Q: Which surface of the target does the binder cover?

A: The target is an RNA-binding S4 domain-containing protein from Rhodobacterales, possibly just one domain of it. The binder, a nanobody, covers several strands and their adjoining loops, where arginines lie beside nonpolar side chains. All structures and outcomes here are computed, and none is measured.

Q: The target sequence is: MSQEARLRVDKWLWQARFFKTRGLAAELVGSGQLRLNGAHVRKAAQVVKPGDTLTFPQGGRIRVIRVLGIGTRRGPAPEAQALYHDLTPEVPRDPAAPAAGPAPSRRERDRARALKRSALE

The starting nanobody is: QVQLVETGGGLVQAGGSLRLSCATSGFTFNIILQGWYRQAPGKERELVASIFRDGYAAYADSVKGRFTISRDNAKNTISLEMNSLKPDDTAVYYCNIYQILYFGEENWGQGTQVTVSS

Here is the predicted structure of the unmutated complex.
Amino acid sequence: MSQEARLRVDKWLWQARFFKTRGLAAELVGSGQLRLNGAHVRKAAQVVKPGDTLTFPQGGRIRVIRVLGIGTRRGPAPEAQALYHDLTPEVPRDPAAPAAGPAPSRRERDRARALKRSALE
Amino acid sequence: QVQLVETGGGLVQAGGSLRLSCATSGFTFNIILQGWYRQAPGKERELVASIFRDGYAAYADSVKGRFTISRDNAKNTISLEMNSLKPDDTAVYYCNIYQILYFGEENWGQGTQVTVSS
Repeated sequence: MSQEARLRVDKWLWQARFFKTRGLAAELVGSGQLRLNGAHVRKAAQVVKPGDTLTFPQGGRIRVIRVLGIGTRRGPAPEAQALYHDLTPEVPRDPAAPAAGPAPSRRERDRARALKRSALE
Repeated sequence: QVQLVETGGGLVQAGGSLRLSCATSGFTFNIILQGWYRQAPGKERELVASIFRDGYAAYADSVKGRFTISRDNAKNTISLEMNSLKPDDTAVYYCNIYQILYFGEENWGQGTQVTVSS
């Protein structure tokens, strides 16, 4: 049914069960940490439609979610999961095995940037 | 250390075309999306086009149908083909990469000027 092709992003996030309440979803949207198709969302009234991709922090990781549909209610989990395609990158099982070697940790990366800044002075 | 270098900017008459390129060098991990932003004088920087890890591309309404983003993974580049340029497209264009190490981190190029005369 194409009658509900758009929905406020905070309501959609709640409907799709990424957040337990609309208040929590609205809080995320208001924080500026949500991106729609790569752009930071500024407006609380921002809407989404099928084909849009959302990027946001949730559950200690960054989620990458493509909207497949707009529901009519916050249904059970299988119904909610049908509203999107989860594109969140998987963490490598063995950090030492990547083709170019393991990615540096956040702490290691932060240290490298700090050393680089001091070296450029 | 990730570096992004934009090329291809310049002066062009309205209706003309330009192709921007962005070369990425250095270490990357879990790239989520890459994109082109632009900033005109006195305006906020805005997303023009983005391309996600799976190849899906998204565009600002103002450029849809005129601009095409593409990626060449063998050359570590993304490009922006800009057709039917308008004076309103005049801006500094920036390349951007968004990747995840522990949480999201952005890296930006220095920008390339695009000027569209009427």

How do they meet?

A: Numbering runs sequentially along each chain, without an antibody scheme. The nanobody's CDR1 lies against target Thr55, Val64 and Pro92, CDR2 spans Asn37 to Arg66, and CDR3 reaches Arg35 and Ile62. Framework residues rest on target Gly38 and Ala39. Every replacement is in the binder, and each trial is built on and compared with the running best.

Q: What does I100A do, in CDR3?

A: Binder Ile100 packs against target Ile62. Shortening it is predicted to boost binding, and I100A is carried forward. The pose shifts: Ala100 meets target Pro89, while binder Ile32 takes over at Ile62. The smaller side chain may let the loops settle more comfortably.

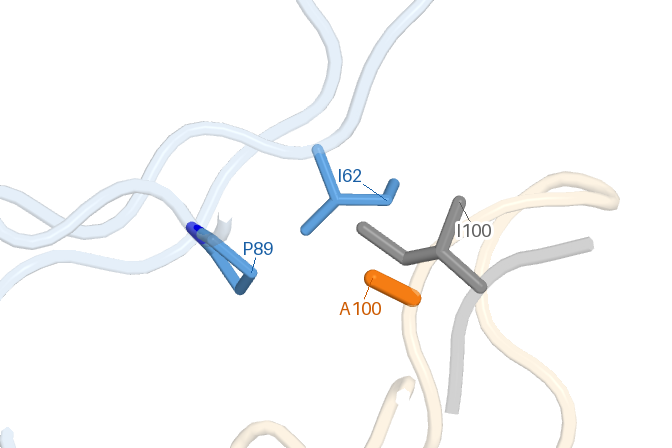
I100A beside target Ile62 and Pro89, with the old side chain gray, the new one orange and target residues blue. In every panel, a dashed line is a polar contact in that particular model; the description keeps to bonds found in a majority of the models.

Q: And L33V+F52H+Y102S, one in each CDR?

A: Leu33 grazes target Gly38 and Thr55, Phe52 packs on target Asn37, Thr53 and Val64, and Tyr102 has no steady partner. Predicted affinity falls sharply, and no reliable pose emerges. Polar histidine may suit Phe52's partly nonpolar site poorly, though the three replacements cannot be separated.

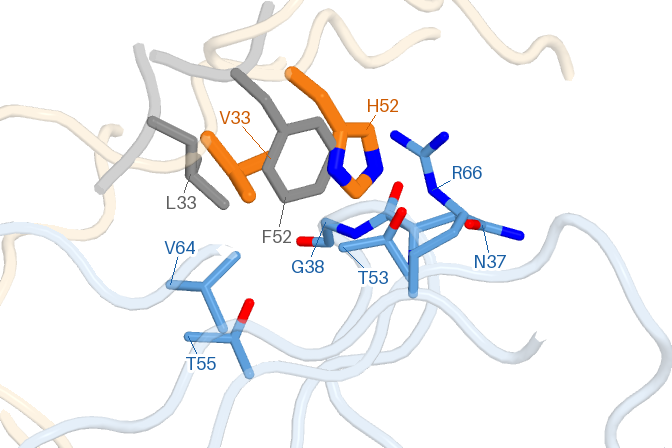
F52H and L33V near target Asn37, Gly38, Thr53, Thr55 and Val64.

Q: What about F52W+Y102L?

A: Again Phe52 starts against target Asn37, Thr53 and Val64, with Tyr102 free. The result is a large predicted loss, with the binder's placement uncertain. Tryptophan keeps an aromatic ring but is perhaps too bulky here.

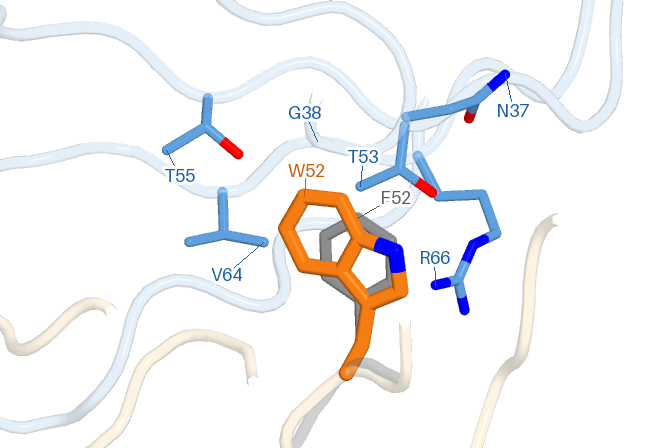
F52W, laid onto the earlier pose, near target Asn37, Thr53 and Val64.

Q: How does N30M+F52N+Y102Q fare?

A: Besides those two positions, it changes CDR1's Asn30, which brushes target Val91. The modelled interaction gets much weaker. In a different pose, Asn52 meets target His85, Met30 skims target Arg113, and Gln102 finds no partner. Losing the phenyl ring plausibly unseats CDR2, although position 102 has changed alongside it each time.

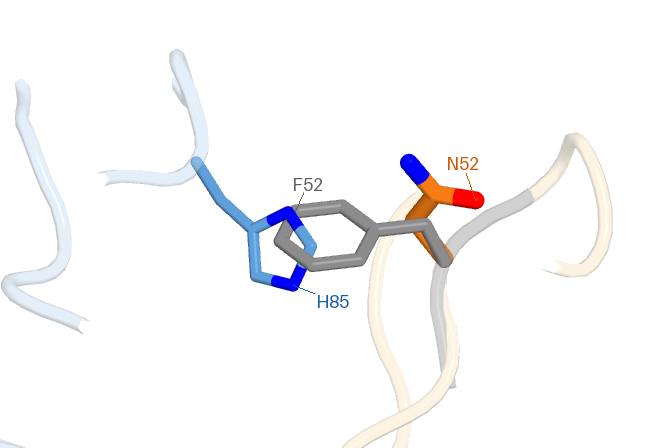
F52N near target His85, with the old binder laid onto the new pose.

Q: What happens with E106D, in CDR3?

A: Glu106 forms a salt bridge with target Arg35. Predicted affinity barely moves, so the running best stands. Aspartate makes the same bridge, suggesting that either acid can reach.

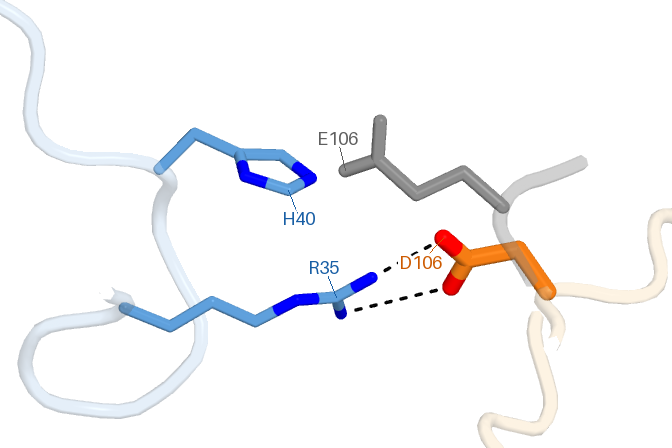
E106D beside target Arg35 and His40.

Q: And N30L+Y56S?

A: Asn30 lightly touches target Val91, while CDR2's Tyr56 hydrogen-bonds to the backbone of target Gly51 and lies against Arg66. The pair is about level by the score and is not kept. In a shifted pose, Leu30 packs on target Pro89 and Ser56 hydrogen-bonds to Arg66, possibly offsetting the lost tyrosine contacts.

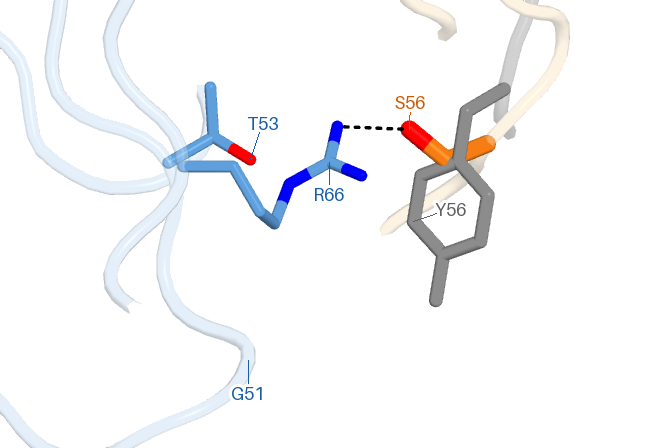
Y56S near target Gly51, Thr53 and Arg66.

Q: What does Y102F do by itself?

A: Tyr102 has no lasting contact with the target. The modelled interaction is essentially unchanged, and tyrosine stays. Phenylalanine finds no partner either, so the hydroxyl seems to matter little in this pose.

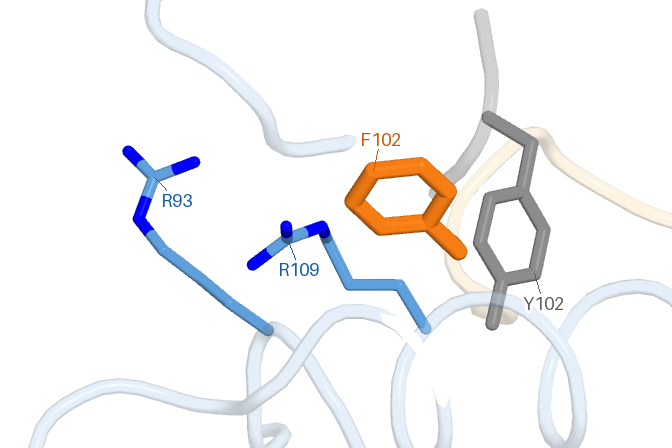
Y102F with target Arg93 and Arg109.

Q: What about Y56R?

A: This removes the tyrosine that touches target Gly51 and Arg66. It is predicted to diminish binding greatly, leaving no dependable pose. The likely cause is charge: the new arginine would sit beside target Arg66 and could also compete for binder Asp54, that residue's salt-bridge partner.

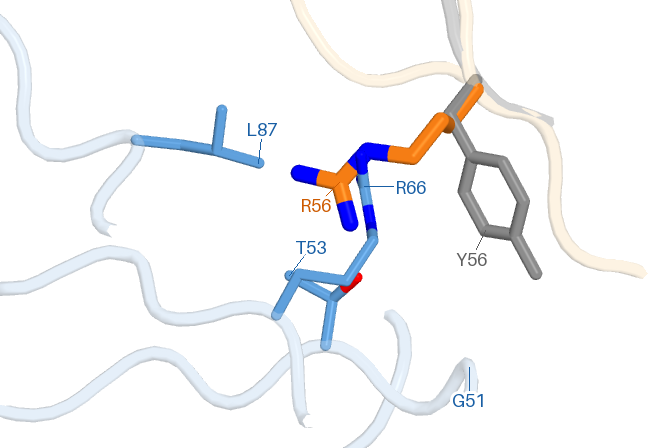
Y56R, laid onto the earlier pose, near target Gly51 and Arg66.

Q: How does I32T+F52L compare?

A: Ile32 rests on target Ile62 and Val64, and Phe52 shares Val64 while covering Asn37 and Thr53. The variant is far inferior by the score, and its docking is unresolved. Threonine adds polarity and leucine lacks a flat ring, so either could spoil the packing around Val64.

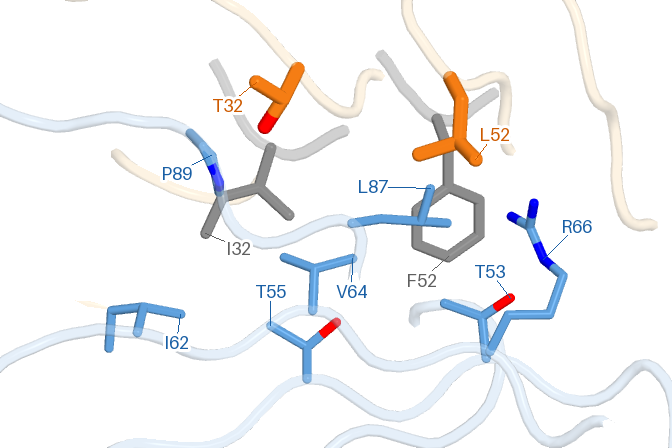
F52L and I32T, laid onto the earlier pose, near target Thr53, Ile62 and Val64.

Q: And D54L+Y56R+A100D?

A: Asp54 pairs with target Arg66, Tyr56 lies against that arginine, and Ala100 touches target Pro89. Predicted affinity falls steeply, with no trustworthy pose. Y56R alone already does this, so little can be learned about the others, though removing a salt bridge and putting an acid against proline both look unfavorable.

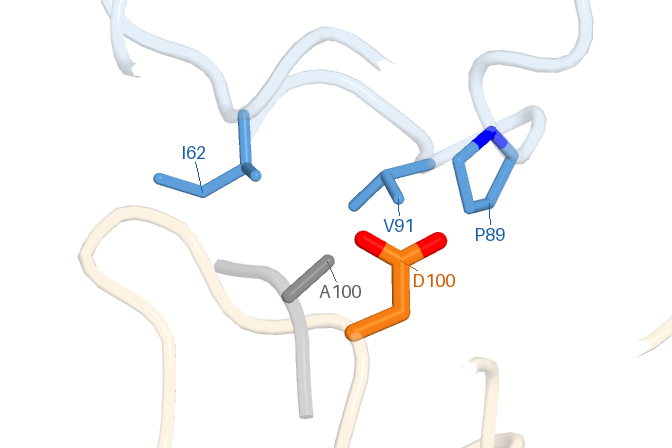
A100D, laid onto the earlier pose, near target Ile62, Pro89 and Val91.

Q: What comes of A100P+G104P?

A: In CDR3, Ala100 meets target Pro89 and Gly104 just reaches target Ile62. The modelled interaction gets weaker. Pro100 packs on target Gln33, Pro57 and Ile62, and Pro104 has no partner. The binder shifts, parting its Asp54 from Arg66 and its Phe52 from Asn37. A stiffer CDR3 may pull CDR2 out of place.

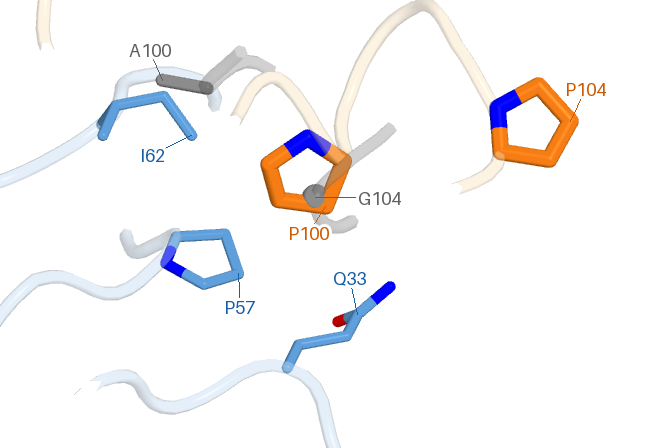
A100P and G104P near target Gln33, Pro57 and Ile62, with the old binder laid onto the new pose.

Q: What about L33I+D54G+Y102F?

A: Leu33 grazes target Gly38 and Thr55, Asp54 bridges to target Arg66, and Tyr102 is unengaged. Together the replacements bring a large predicted loss. The pose moves, Ile33 packs on Thr55, Phe102 makes only glancing contacts, and Gly54 holds nothing. Since Y102F alone is neutral, the missing salt bridge is a likely cause, although L33I may contribute.

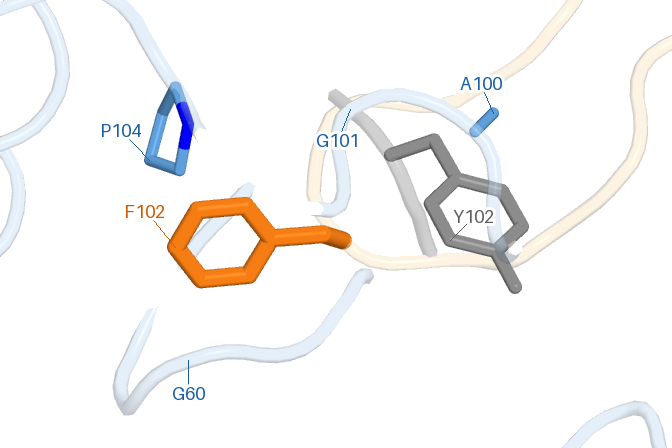
Y102F near target Gly60, Ala100, Gly101 and Pro104, with the old binder laid onto the new pose.

Q: And R53I+D54N, both in CDR2?

A: Arg53 brushes target Pro89, next to Asp54's bridge with target Arg66. Predicted affinity falls a long way. The binder shifts, with Ile53 against Pro89 and Asn54 against target Leu87. Asparagine has nearly aspartate's shape without its charge, which points to the charge mattering, though R53I is not tested separately.

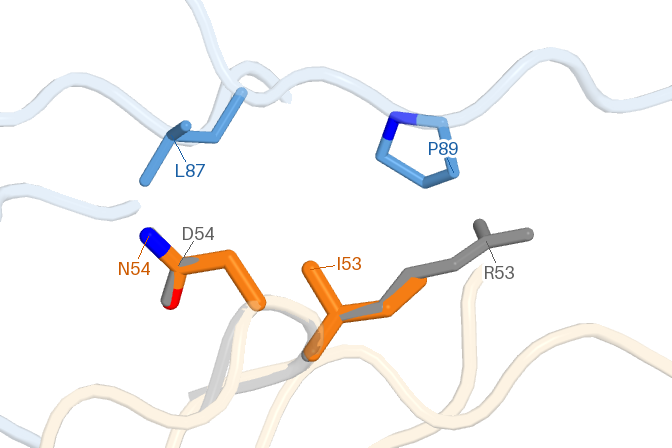
R53I and D54N near target Leu87 and Pro89, with the old binder laid onto the new pose.

Q: How does Y56V+L101R fare?

A: Tyr56 touches target Gly51 and Arg66, while CDR3's Leu101 has no steady contact. The modelled interaction gets stronger, and both replacements join the running best. Val56 still packs on Arg66 without bringing a positive charge, and Arg101 only skims target Ile62 and Pro98. These contacts do not explain the gain or show which replacement earns it.

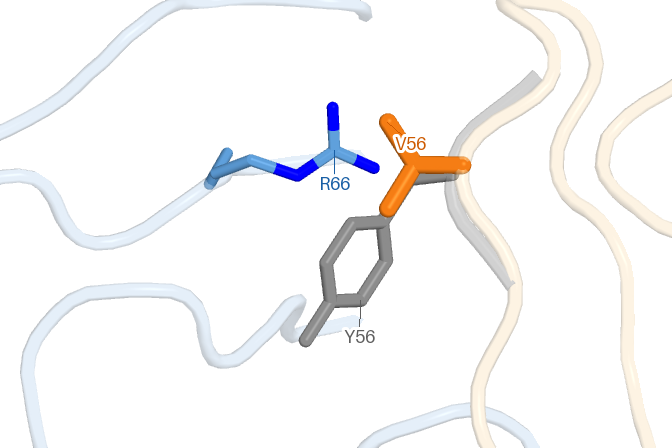
Y56V beside target Arg66, with the old binder laid onto the new pose.

Q: What does A58N do, in CDR2?

A: Ala58 sits against target Asn37. Predicted affinity holds roughly steady, and the running best is unchanged. Despite a shift in pose, Asn58 packs on the same residue, so there appears to be room for a somewhat larger, polar group.

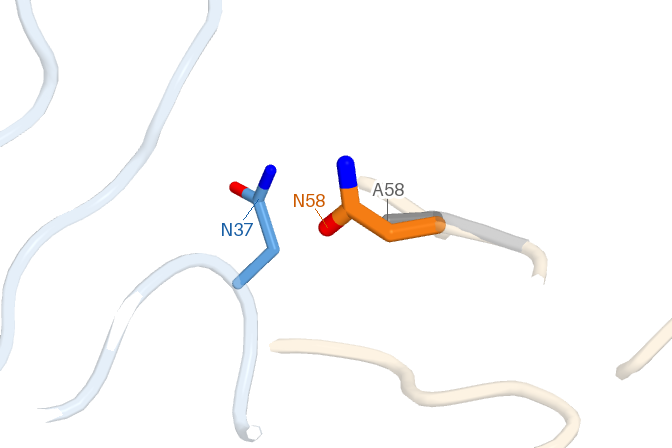
A58N beside target Asn37, with the old binder laid onto the new pose.

Q: And Y102R+G104L?

A: In the running best, Tyr102 now packs on target Gly60, and Gly104 grazes target Ile62. The pair is predicted to diminish binding severely. Arg102 finds no partner, Leu104 presses on target Arg35 and Ile62, and binder Asn30 loses its contacts with target Pro89 and Glu90. Losing the ring or the flexible glycine may be what displaces the binder.

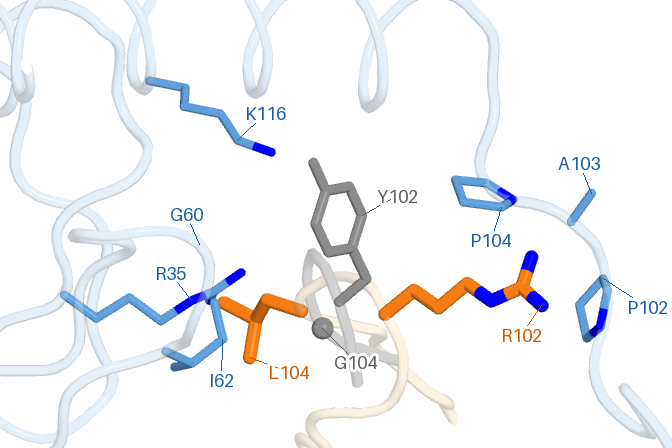
Y102R and G104L near target Arg35, Gly60 and Ile62.

Q: What happens with D54V+Y98I+F103V?

A: Asp54 bridges to target Arg66. In CDR3, Tyr98 covers target Arg35 and Thr55, and Phe103 brushes target Ile62 and Ala112. The modelled interaction gets far weaker. Ile98 packs on Arg35 and Ile62, Val103 is unengaged, and Val54 barely reaches target Leu87. Binder Val56 also leaves Arg66 as the pose shifts, so the lost acid is again a suspect.

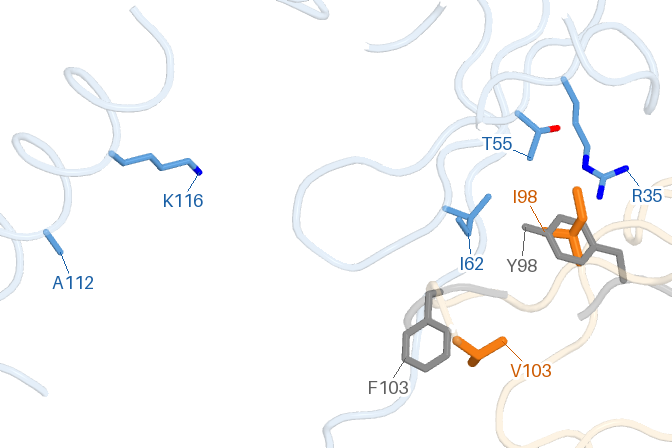
Y98I and F103V near target Arg35, Thr55, Ile62 and Ala112.

Q: What about A58N+Y98L+E106D?

A: Ala58 touches target Asn37, Tyr98 covers target Arg35 and Thr55, and Glu106 pairs with Arg35. Predicted affinity rises, and all three are carried forward. Asn58 stays on Asn37, Leu98 keeps both partners and adds target Ile62, and Asp106 keeps its bridge while hydrogen-bonding to target His40. In the shifted pose, binder Tyr37 hydrogen-bonds to Arg35, and binder Ala100 makes a backbone hydrogen bond with Ile62. The earlier neutral results for A58N and E106D hint that leucine allows a closer fit, but the three may act together.

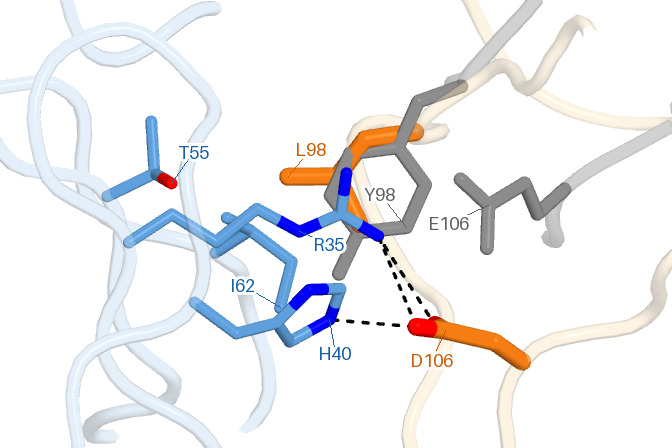
Y98L and E106D among target Arg35, His40, Thr55 and Ile62.

Q: And L33I+L98R?

A: Leu33 packs on target Gly38, and Leu98 on target Arg35, Thr55 and Ile62. This is a large predicted loss. Ile33 keeps Gly38 and adds Thr55, but Arg98 puts its positive charge near Arg35, and binder Ala100's backbone bond disappears. Repulsion is the probable reason, although L33I is not isolated.

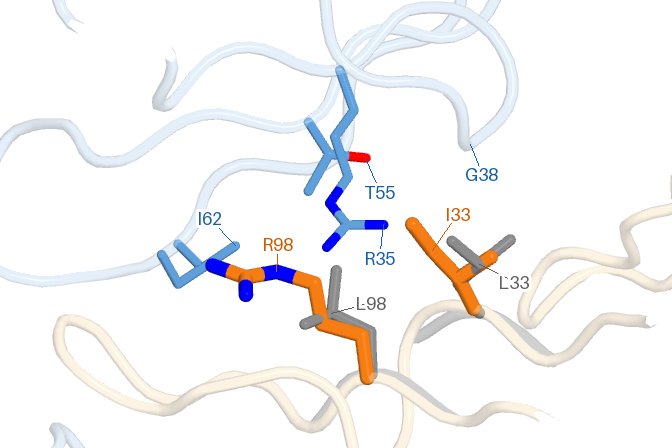
L98R and L33I near target Arg35, Gly38, Thr55 and Ile62, with the old binder laid onto the new pose.

Q: Which design comes out best?

A: The one carrying Y56V+A58N+Y98L+I100A+L101R+E106D. It is far superior to the start by the score, and its interface is predicted with confidence.

Its sequence is: QVQLVETGGGLVQAGGSLRLSCATSGFTFNIILQGWYRQAPGKERELVASIFRDGVANYADSVKGRFTISRDNAKNTISLEMNSLKPDDTAVYYCNILQARYFGEDNWGQGTQVTVSS

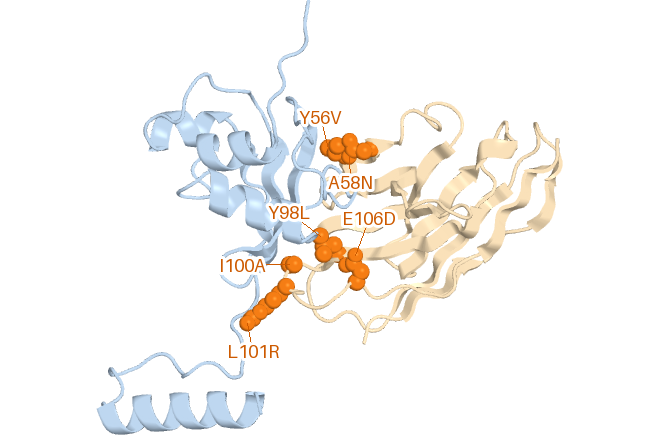
The final complex, with the target pale blue, the binder pale orange and side chains that differ from the start as orange spheres.

Q: What does this target want from a binder?

A: The predictions favor an acid facing each of two target arginines: binder Asp54 for Arg66, and aspartate or glutamate at 106 for Arg35. Beside those bridges they favor uncharged side chains, with Val56 on Arg66 and Leu98 across Arg35, Thr55 and Ile62.

They also favor nonpolar packing from binder Phe52 on target Asn37 and Thr53, and from binder Ile32 on target Ile62, Val64 and Pro89. A small alanine at 100 suits the backbone pairing with Ile62. Binder Tyr37, Leu47 and Ser50 hold the target loop from Asn37 to Ala39, and binder Arg101 ends up in a salt bridge with target Asp94.

The predictions disfavor arginine at binder position 56 and probably at 98. They also argue against replacing Phe52, Asp54 or Gly104, though each of those is only ever changed together with other residues.